Designing a minibinder against single-stranded DNA-binding protein

The surface in question belonged to the single-stranded DNA-binding protein of Enterobacteriaceae, which coats exposed DNA during replication and repair. It was made of strands and neighboring loops, with aromatic, aliphatic and charged side chains close together. The binder was a small helical protein of 78 residues.

Target sequence: MAKGINRVTLVGYLGQEPKIFREAEIAVAKLSLATSEEWTDKLTGEEKKQTEWHHVTLFGKLADVAEKFLHTGSLIFVEGQLQTHRWKDQSDIERYTTEIVVKHGGTMQMLGQATGTQSELLASSPIDFDEDA

Starting binder: DYPDFDFNDPEDLALVEARMAEEYGPEAAERFRRFLERFRRRNPGLDAYHIAQAYFDHYLGEDLDDLFRAIARFRRSQ

The two are predicted to dock like this:
């Protein structure tokens, strides 16, 4: 059977503070990353926007970096792979969670920093995260 | 969709622990069980999949997916 490729690259903004989980020497960071697409409706002239939210999981040293340096509004580059697993929540409801996990062979990089209040930017327009270049 | 294990499901967790005891000995399985119980007390209702994944990578040097494939083979051979 031929091997497939499972690789995702994203550039986007964090929509909330990273959630950090630690136990002993183990660290995991979970991020909510927004990517947006903008266009103008040809018939009405209205500006249109579509935002996708991605769950990103970082391990080890990258989790430490996220805890120390990433905040709501941080712009990052991510290269990882898709991972889906099934679980039941506290209400015994079956859930399927798809995440982008950054393991060996992947990376996360901070891309520049805004000079203003990042929280204010996200609170006013989370859909506008596609303004970076 | 691979593997089909839920770390919040006691039956799935028991299978993981049994395989760990067979592969790494009962002491290693006990350490993992206590680690996971501590995580769950501090983070009730949270999906434990990735903290377990990090544990295996850090302490055992093993990909969690390889363990799940082995357990899935056991299930099919019953």
């Amino acid at each position: 059977m031929a091997k497939g490729i499972n690789r995702v690259t994203l550039v986007g903004y964090l929509g909330q503070e990273p959630k950090i989980f630690r136990e002993a020497e183990i660290a995991v960071a979970k991020l909510s990353l927004a990517t947006s697409e903008e266009w103008t409706d040809k018939l009405t002239g209205e500006e249109k926007k579509q935002t996708e939210w991605h769950h990103v999981t970082l391990f080890g040293k990258l989790a430490d970096v996220a805890e120390k340096f990433l905040h709501t509004g941080s712009l990052i580059f991510v290269e990882g792979q898709l991972q889906t697993h099934r679980w039941k929540d506290q209400s015994d409801i079956e859930r399927y969670t798809t995440e982008i996990v950054v393991k060996h062979g992947g990376t996360m990089q901070m891309l520049g920093q805004a000079t203003g209040t990042q929280s204010e930017l996200l609170a006013s327009s989370p859909i506008d995260f596609d303004e970076d270049a | 969709d691979y593997p089909d294990f839920d770390f919040n499901d006691p039956e799935d967790l028991a299978l993981v622990e049994a395989r760990m005891a067979e592969e790494y000995g009962p002491e290693a399985a006990e350490r993992f069980r206590r680690f996971l119980e501590r995580f769950r007390r501090r983070n009730p209702g949270l999906d434990a999949y990735h903290i377990a994944q990090a544990y295996f990578d850090h302490y055992l040097g093993e990909d969690l997916d390889d363990l799940f494939r082995a357990i899935a083979r056991f299930r099919r051979s019953q």

All the structures and changes in binding came from computation, and none was measured. Each variant was compared with the baseline, the best design up to that point. Mutations always refer to the binder.

The starting design could not be placed reliably on the target, so its contacts were unknown. The first variant combined p.Phe35Val and p.Arg42Met in helix 2, p.Asp47Glu in a loop and p.Ala54Leu in helix 3. It was expected to reduce affinity. Its placement was also uncertain, leaving no contacts to explain the loss.

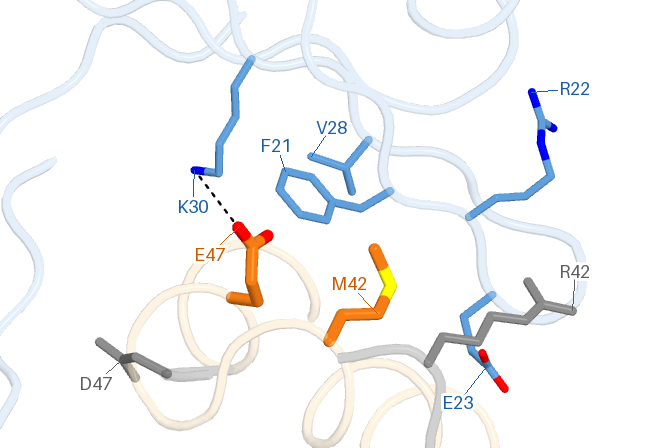
Binder mutations p.Asp47Glu and p.Arg42Met near target Phe21, Arg22 and Glu23, with the old binder laid onto the new pose, old side chains gray, new ones orange and target residues blue. Each close-up shows one of several predicted models, with close polar atoms joined by dashes; some don't hold up in repeat predictions, and the text doesn't count them.

Next came p.Phe35Tyr, p.Leu46Gly in the loop before helix 3, and p.Tyr55Met within that helix. The result was a predicted loss. Glycine removed a hydrophobic side chain, but without a dependable model no single mutation could be blamed.

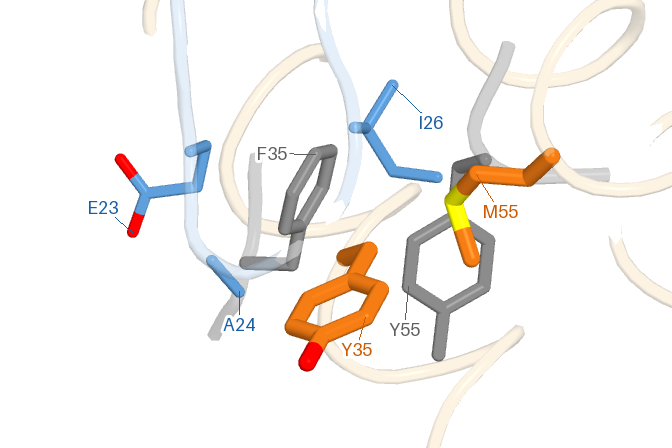
Mutations p.Phe35Tyr and p.Tyr55Met with target Glu23, Ala24 and Ile26.

Another variant joined p.Phe35Tyr to p.Asp4Pro in the N-terminal loop and p.Ile51Val in helix 3. This was computed to be unfavorable, and the binder still had no settled position.

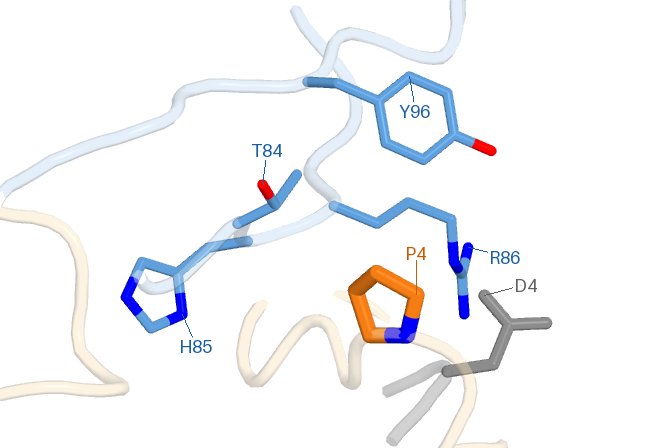
Mutation p.Asp4Pro with target Thr84, His85 and Arg86.

The loop mutations p.Asp1Glu and p.Asn8Gln were then tried with p.Phe35Tyr and p.Ile51Leu. Conservative as they were, they were expected to reduce affinity, and the docking stayed uncertain. Tyrosine at 35 had now appeared in three predicted losses, though never alone.

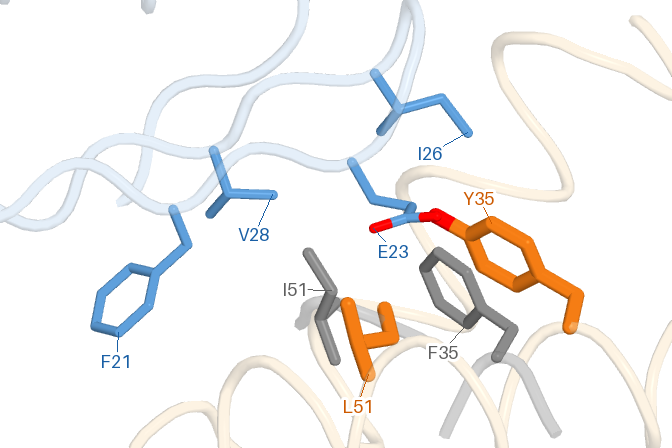
Mutations p.Phe35Tyr and p.Ile51Leu with target Phe21, Glu23, Ile26 and Val28.

Three loop mutations followed: p.Asp4Pro, p.Asn43Asp and p.Gly45Glu. They too gave a predicted loss. Proline and the removal of glycine both restrict a backbone, but there was no trustworthy interface in which to judge that.

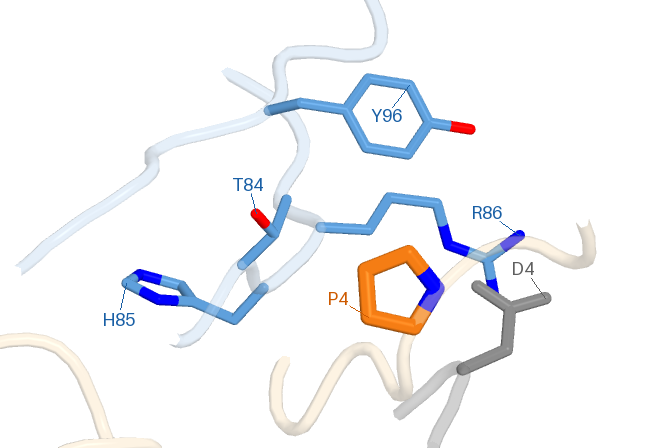
Mutation p.Asp4Pro with target His85, Arg86 and Tyr96.

On its own, p.Phe39Leu exchanged an aromatic ring in helix 2 for a smaller aliphatic group. It was computed to be roughly neutral and left the placement unresolved.

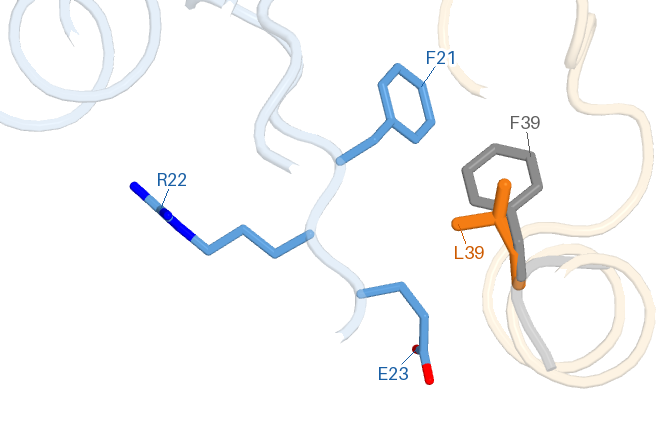
Mutation p.Phe39Leu with target Phe21, Arg22 and Glu23.

The mutation p.Asn8Asp added a negative charge to the N-terminal loop. Predicted affinity hardly moved, and no clear binding mode emerged.

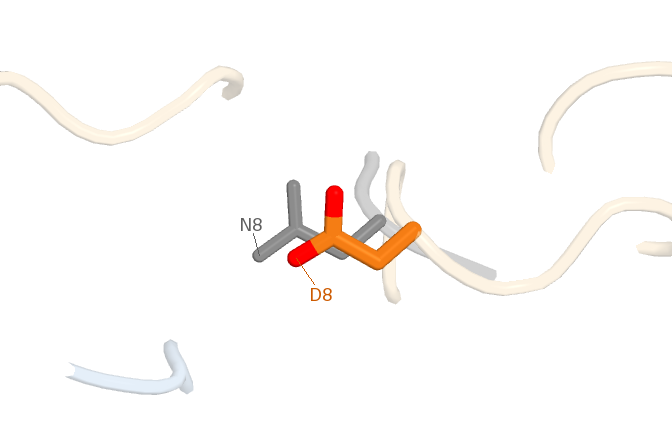
Mutation p.Asn8Asp, with the old binder laid onto the new pose and no target residue close enough to draw.

With p.Ile51Glu, a hydrophobic residue in helix 3, its partners unknown, became an acid. This was also computed to be about neutral. Glu51 did lie against target Phe21 and form a salt bridge with Lys30, but these contacts brought no clear benefit. The starting design remained the baseline.

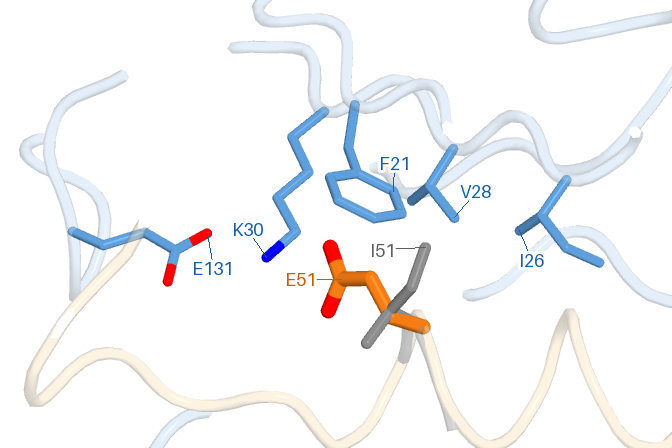
Mutation p.Ile51Glu with target Phe21, Val28 and Lys30.

The next variant carried p.Asp12Glu in helix 1, with p.Ala48Gly and p.Asp57Leu in helix 3, again at positions with no known contacts. It was expected to enhance affinity and became the baseline. Glu12 formed a salt bridge with target Arg86, Leu57 rested against Phe59 and Lys103, and Gly48 made no lasting contact. The longer acid may have reached the arginine more easily, and leucine probably suited an aromatic ring and a lysine's hydrocarbon stem better than aspartate had. Their shares could not be separated.

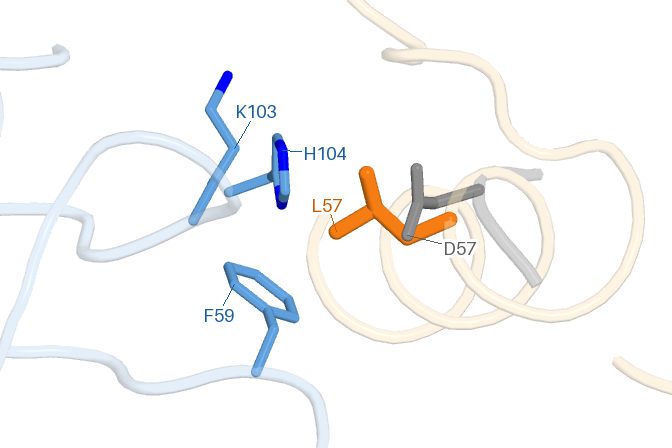
Mutation p.Asp57Leu with target Phe59, Lys103 and His104.

In this baseline, binder Asp4 made a hydrogen bond through its backbone to target Arg86. Changing it alone, by p.Asp4Ser, brought a predicted gain and was carried forward. Ser4 nestled against His85 and Arg86, although the hydrogen bond was not seen. A small, uncharged side chain perhaps let the loop fit this strand more closely.

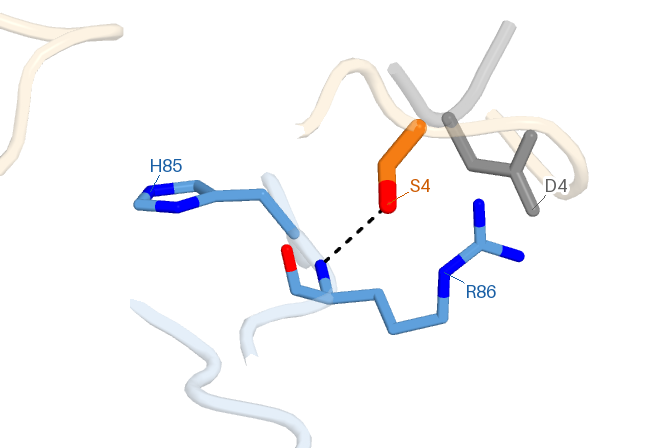
Mutation p.Asp4Ser with target His85 and Arg86.

Then came p.Gly45Glu, p.Asp47Ser and p.Gly61Asp, at loop positions that only grazed target Phe21, His85 and His104, respectively. The set was computed to be favorable, and all three were kept. Glu45 now leaned on Phe21, Ser47 had no persistent partner, and Asp61 hydrogen-bonded to His104. Replacing the glycines plausibly supplied side chains where the target was already within reach. Glu45 had earlier been part of a predicted loss, so its company or the background seemed to matter.

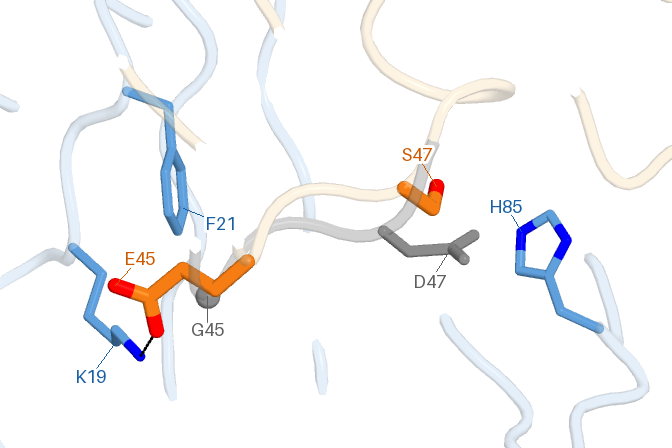
Mutations p.Gly45Glu and p.Asp47Ser with target Lys19, Phe21 and His85.

The following variant combined p.Tyr2Phe, p.His50Lys and p.Asp61Asn. Binder Tyr2 had lain against target Thr84, and Asp61 had bonded to His104. His50, in helix 3, had touched Thr57, Phe59 and Glu99, with a hydrogen bond to that glutamate. The predicted loss was large. Phe2 only brushed Thr84, while Asn61 kept its bond. Lys50 formed a salt bridge with Glu99 and hydrogen-bonded to Gln83, as binder Gln53 now did, but it left Thr57 and Phe59. The new polar contacts may have been poor compensation for the fit of the histidine ring, though the other mutations could have contributed.

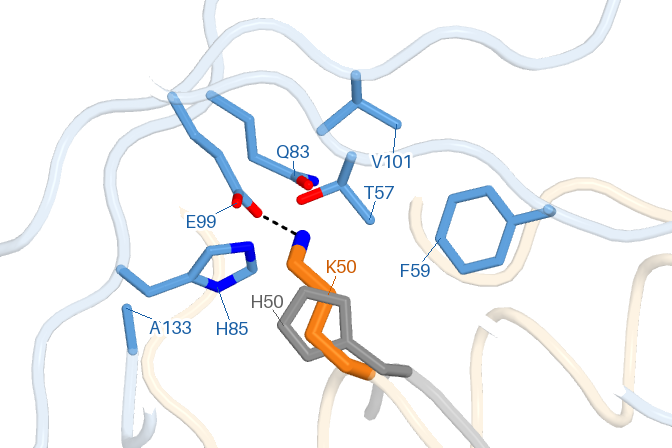
Mutation p.His50Lys with target Thr57, Phe59, Gln83 and Glu99.

Another variant paired p.Tyr2Phe with p.Phe39Trp and p.His58Trp. Beyond Tyr2's contact with Thr84, binder Phe39 had covered target Phe21, Arg22, Glu23 and Ile26, while His58 had touched Glu25 and Ile26 and hydrogen-bonded to Glu25. The combination was expected to reduce affinity sharply. Phe2 lost its hold on Thr84. Trp39 reached Val28 as well, but Trp58 kept its neighbors without the hydrogen bond, and binder Asn43 lost its bond to the backbone of target Arg22. The larger rings may have displaced these polar contacts. The missing hydroxyl at position 2, shared with the previous variant, was another suspect.

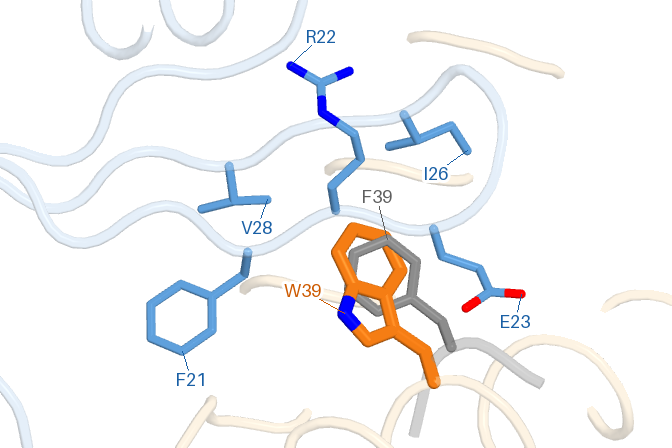
Mutation p.Phe39Trp with target Phe21, Arg22, Glu23, Ile26 and Val28.

The single mutation p.Phe7Leu altered a loop residue that had no regular contact with the target. It was computed to be favorable and entered the baseline. Leu7 made no regular contact either, but its neighbors did. The backbone of binder Ser4 hydrogen-bonded to target Arg86, and binder Asp6 settled against Trp87 and bonded to the backbone of Lys88. The effect was probably indirect, with the smaller side chain letting the loop line up along the target strand.

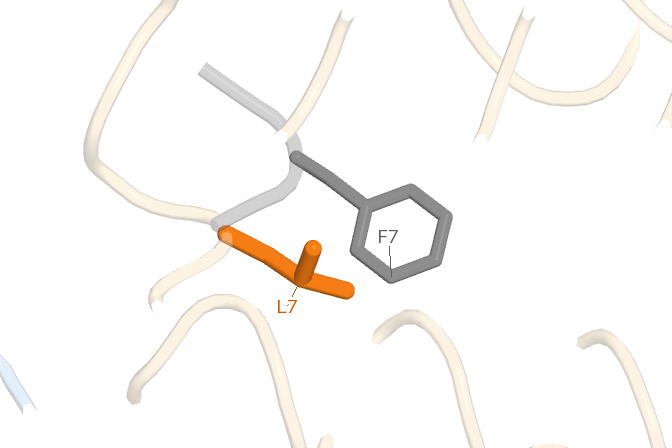
Mutation p.Phe7Leu, with no target residue close enough to draw.

Next were p.Phe35His, p.Leu46Phe and p.Tyr49His. Binder Phe35 had rested on target Ile26, and Leu46 on Phe21, Val28 and Lys30. Tyr49, in helix 3, had lain against His85 and hydrogen-bonded to Gln83. A large predicted loss followed. His35 stayed on Ile26, Phe46 spread onto Lys19 and Ile20, and His49 touched both former partners without the hydrogen bond. Binder Ala54 gained contact with Ile26, but Phe39 and Asn43 both let go of target Arg22. Extra bulk at 46, a more polar ring at 35 and shorter reach at 49 were all plausible causes.

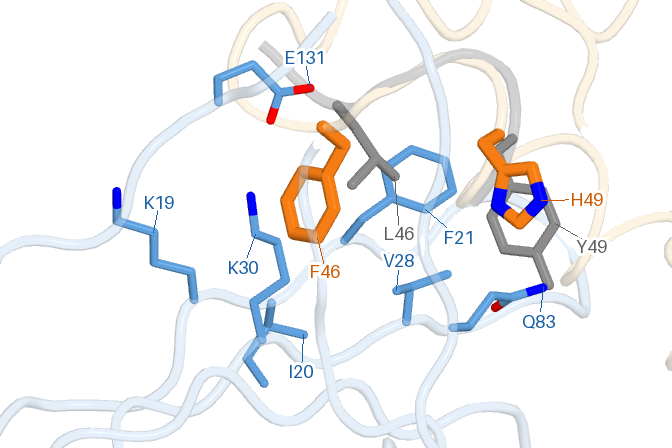
Mutations p.Leu46Phe and p.Tyr49His with target Phe21, Val28, Lys30 and Gln83.

A further variant brought together p.Glu11Arg and p.Arg19Tyr in helix 1, p.Arg33Leu in helix 2 and p.Asp65Gln in helix 4. Of the old residues, only Asp65 had steadily engaged the target, through a hydrogen bond to Gln83 and a salt bridge with Lys103. This set gave a predicted gain and was kept. Gln65 bonded to the backbone of target Thr84, and binder Gln53 took up a bond to Gln83. Binder Tyr2 and Ser4 made close contact with Thr84 and Arg86, respectively. Against that, binder Arg42 lost its salt bridge with Glu23, His50 left Thr57, and Leu57 left His104. Tyr19 and Leu33 stayed clear of the target, and Arg11 sat near the like charge of Lys88. Better pairing around Gln83 and Thr84 may have helped, but these mixed changes did not fully explain the gain.

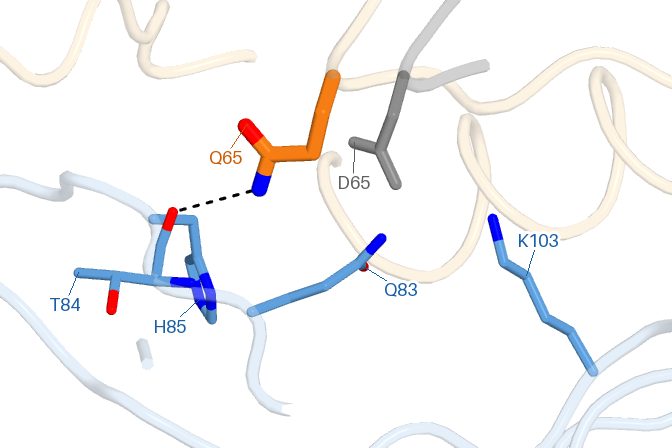
Mutation p.Asp65Gln with target Gln83, Thr84, His85 and Lys103.

That variant was the best overall, with a confidently modelled interface and a large predicted gain over the start.

Final binder: DYPSFDLNDPRELALVEAYMAEEYGPEAAERFLRFLERFRRRNPELSGYHIAQAYFLHYLDEDLQDLFRAIARFRRSQ

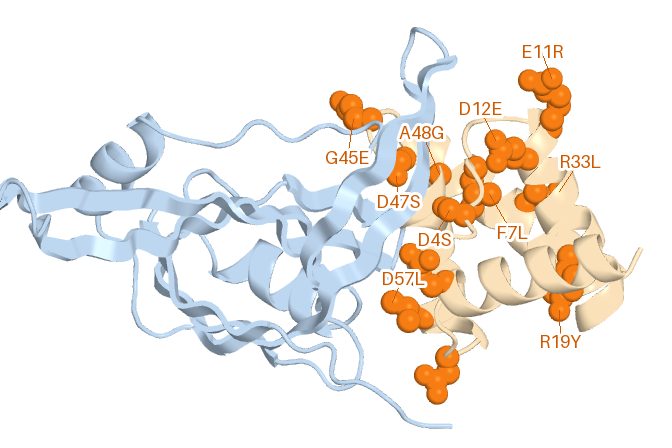
The final complex, with the target pale blue, the binder pale orange and side chains that differ from the start shown as orange spheres.

Taken together, the predictions favored hydrophobic side chains of moderate size over two patches. Binder Phe35, Phe39 and Leu46 covered the patch formed by target Phe21, Ile26 and Val28, with His58 and Tyr59 also on Ile26. Binder Gln53, Ala54 and Leu57 covered target Phe59.

Around them, the models favored polar groups with suitable reach: binder Asn43 to the backbone of Arg22, Tyr49 and Gln53 to Gln83, His50 to Glu99, Asp61 to His104, and Gln65 to the backbone of Thr84. Acids at binder positions 9, 12 and 63 met target Lys88, Arg86 and Lys103, respectively. The N-terminal loop did best with serine at 4 and leucine at 7, running along the target strand from Thr84 to Lys88.

The predictions argued against larger rings at binder positions 39, 46 and 58, and against replacing Tyr2, Phe35, Tyr49 or His50, although all of those mutations were tested only in combination. An extra salt bridge or a wider contact was no guarantee of a predicted gain, particularly when existing ring contacts or hydrogen bonds were lost along the way.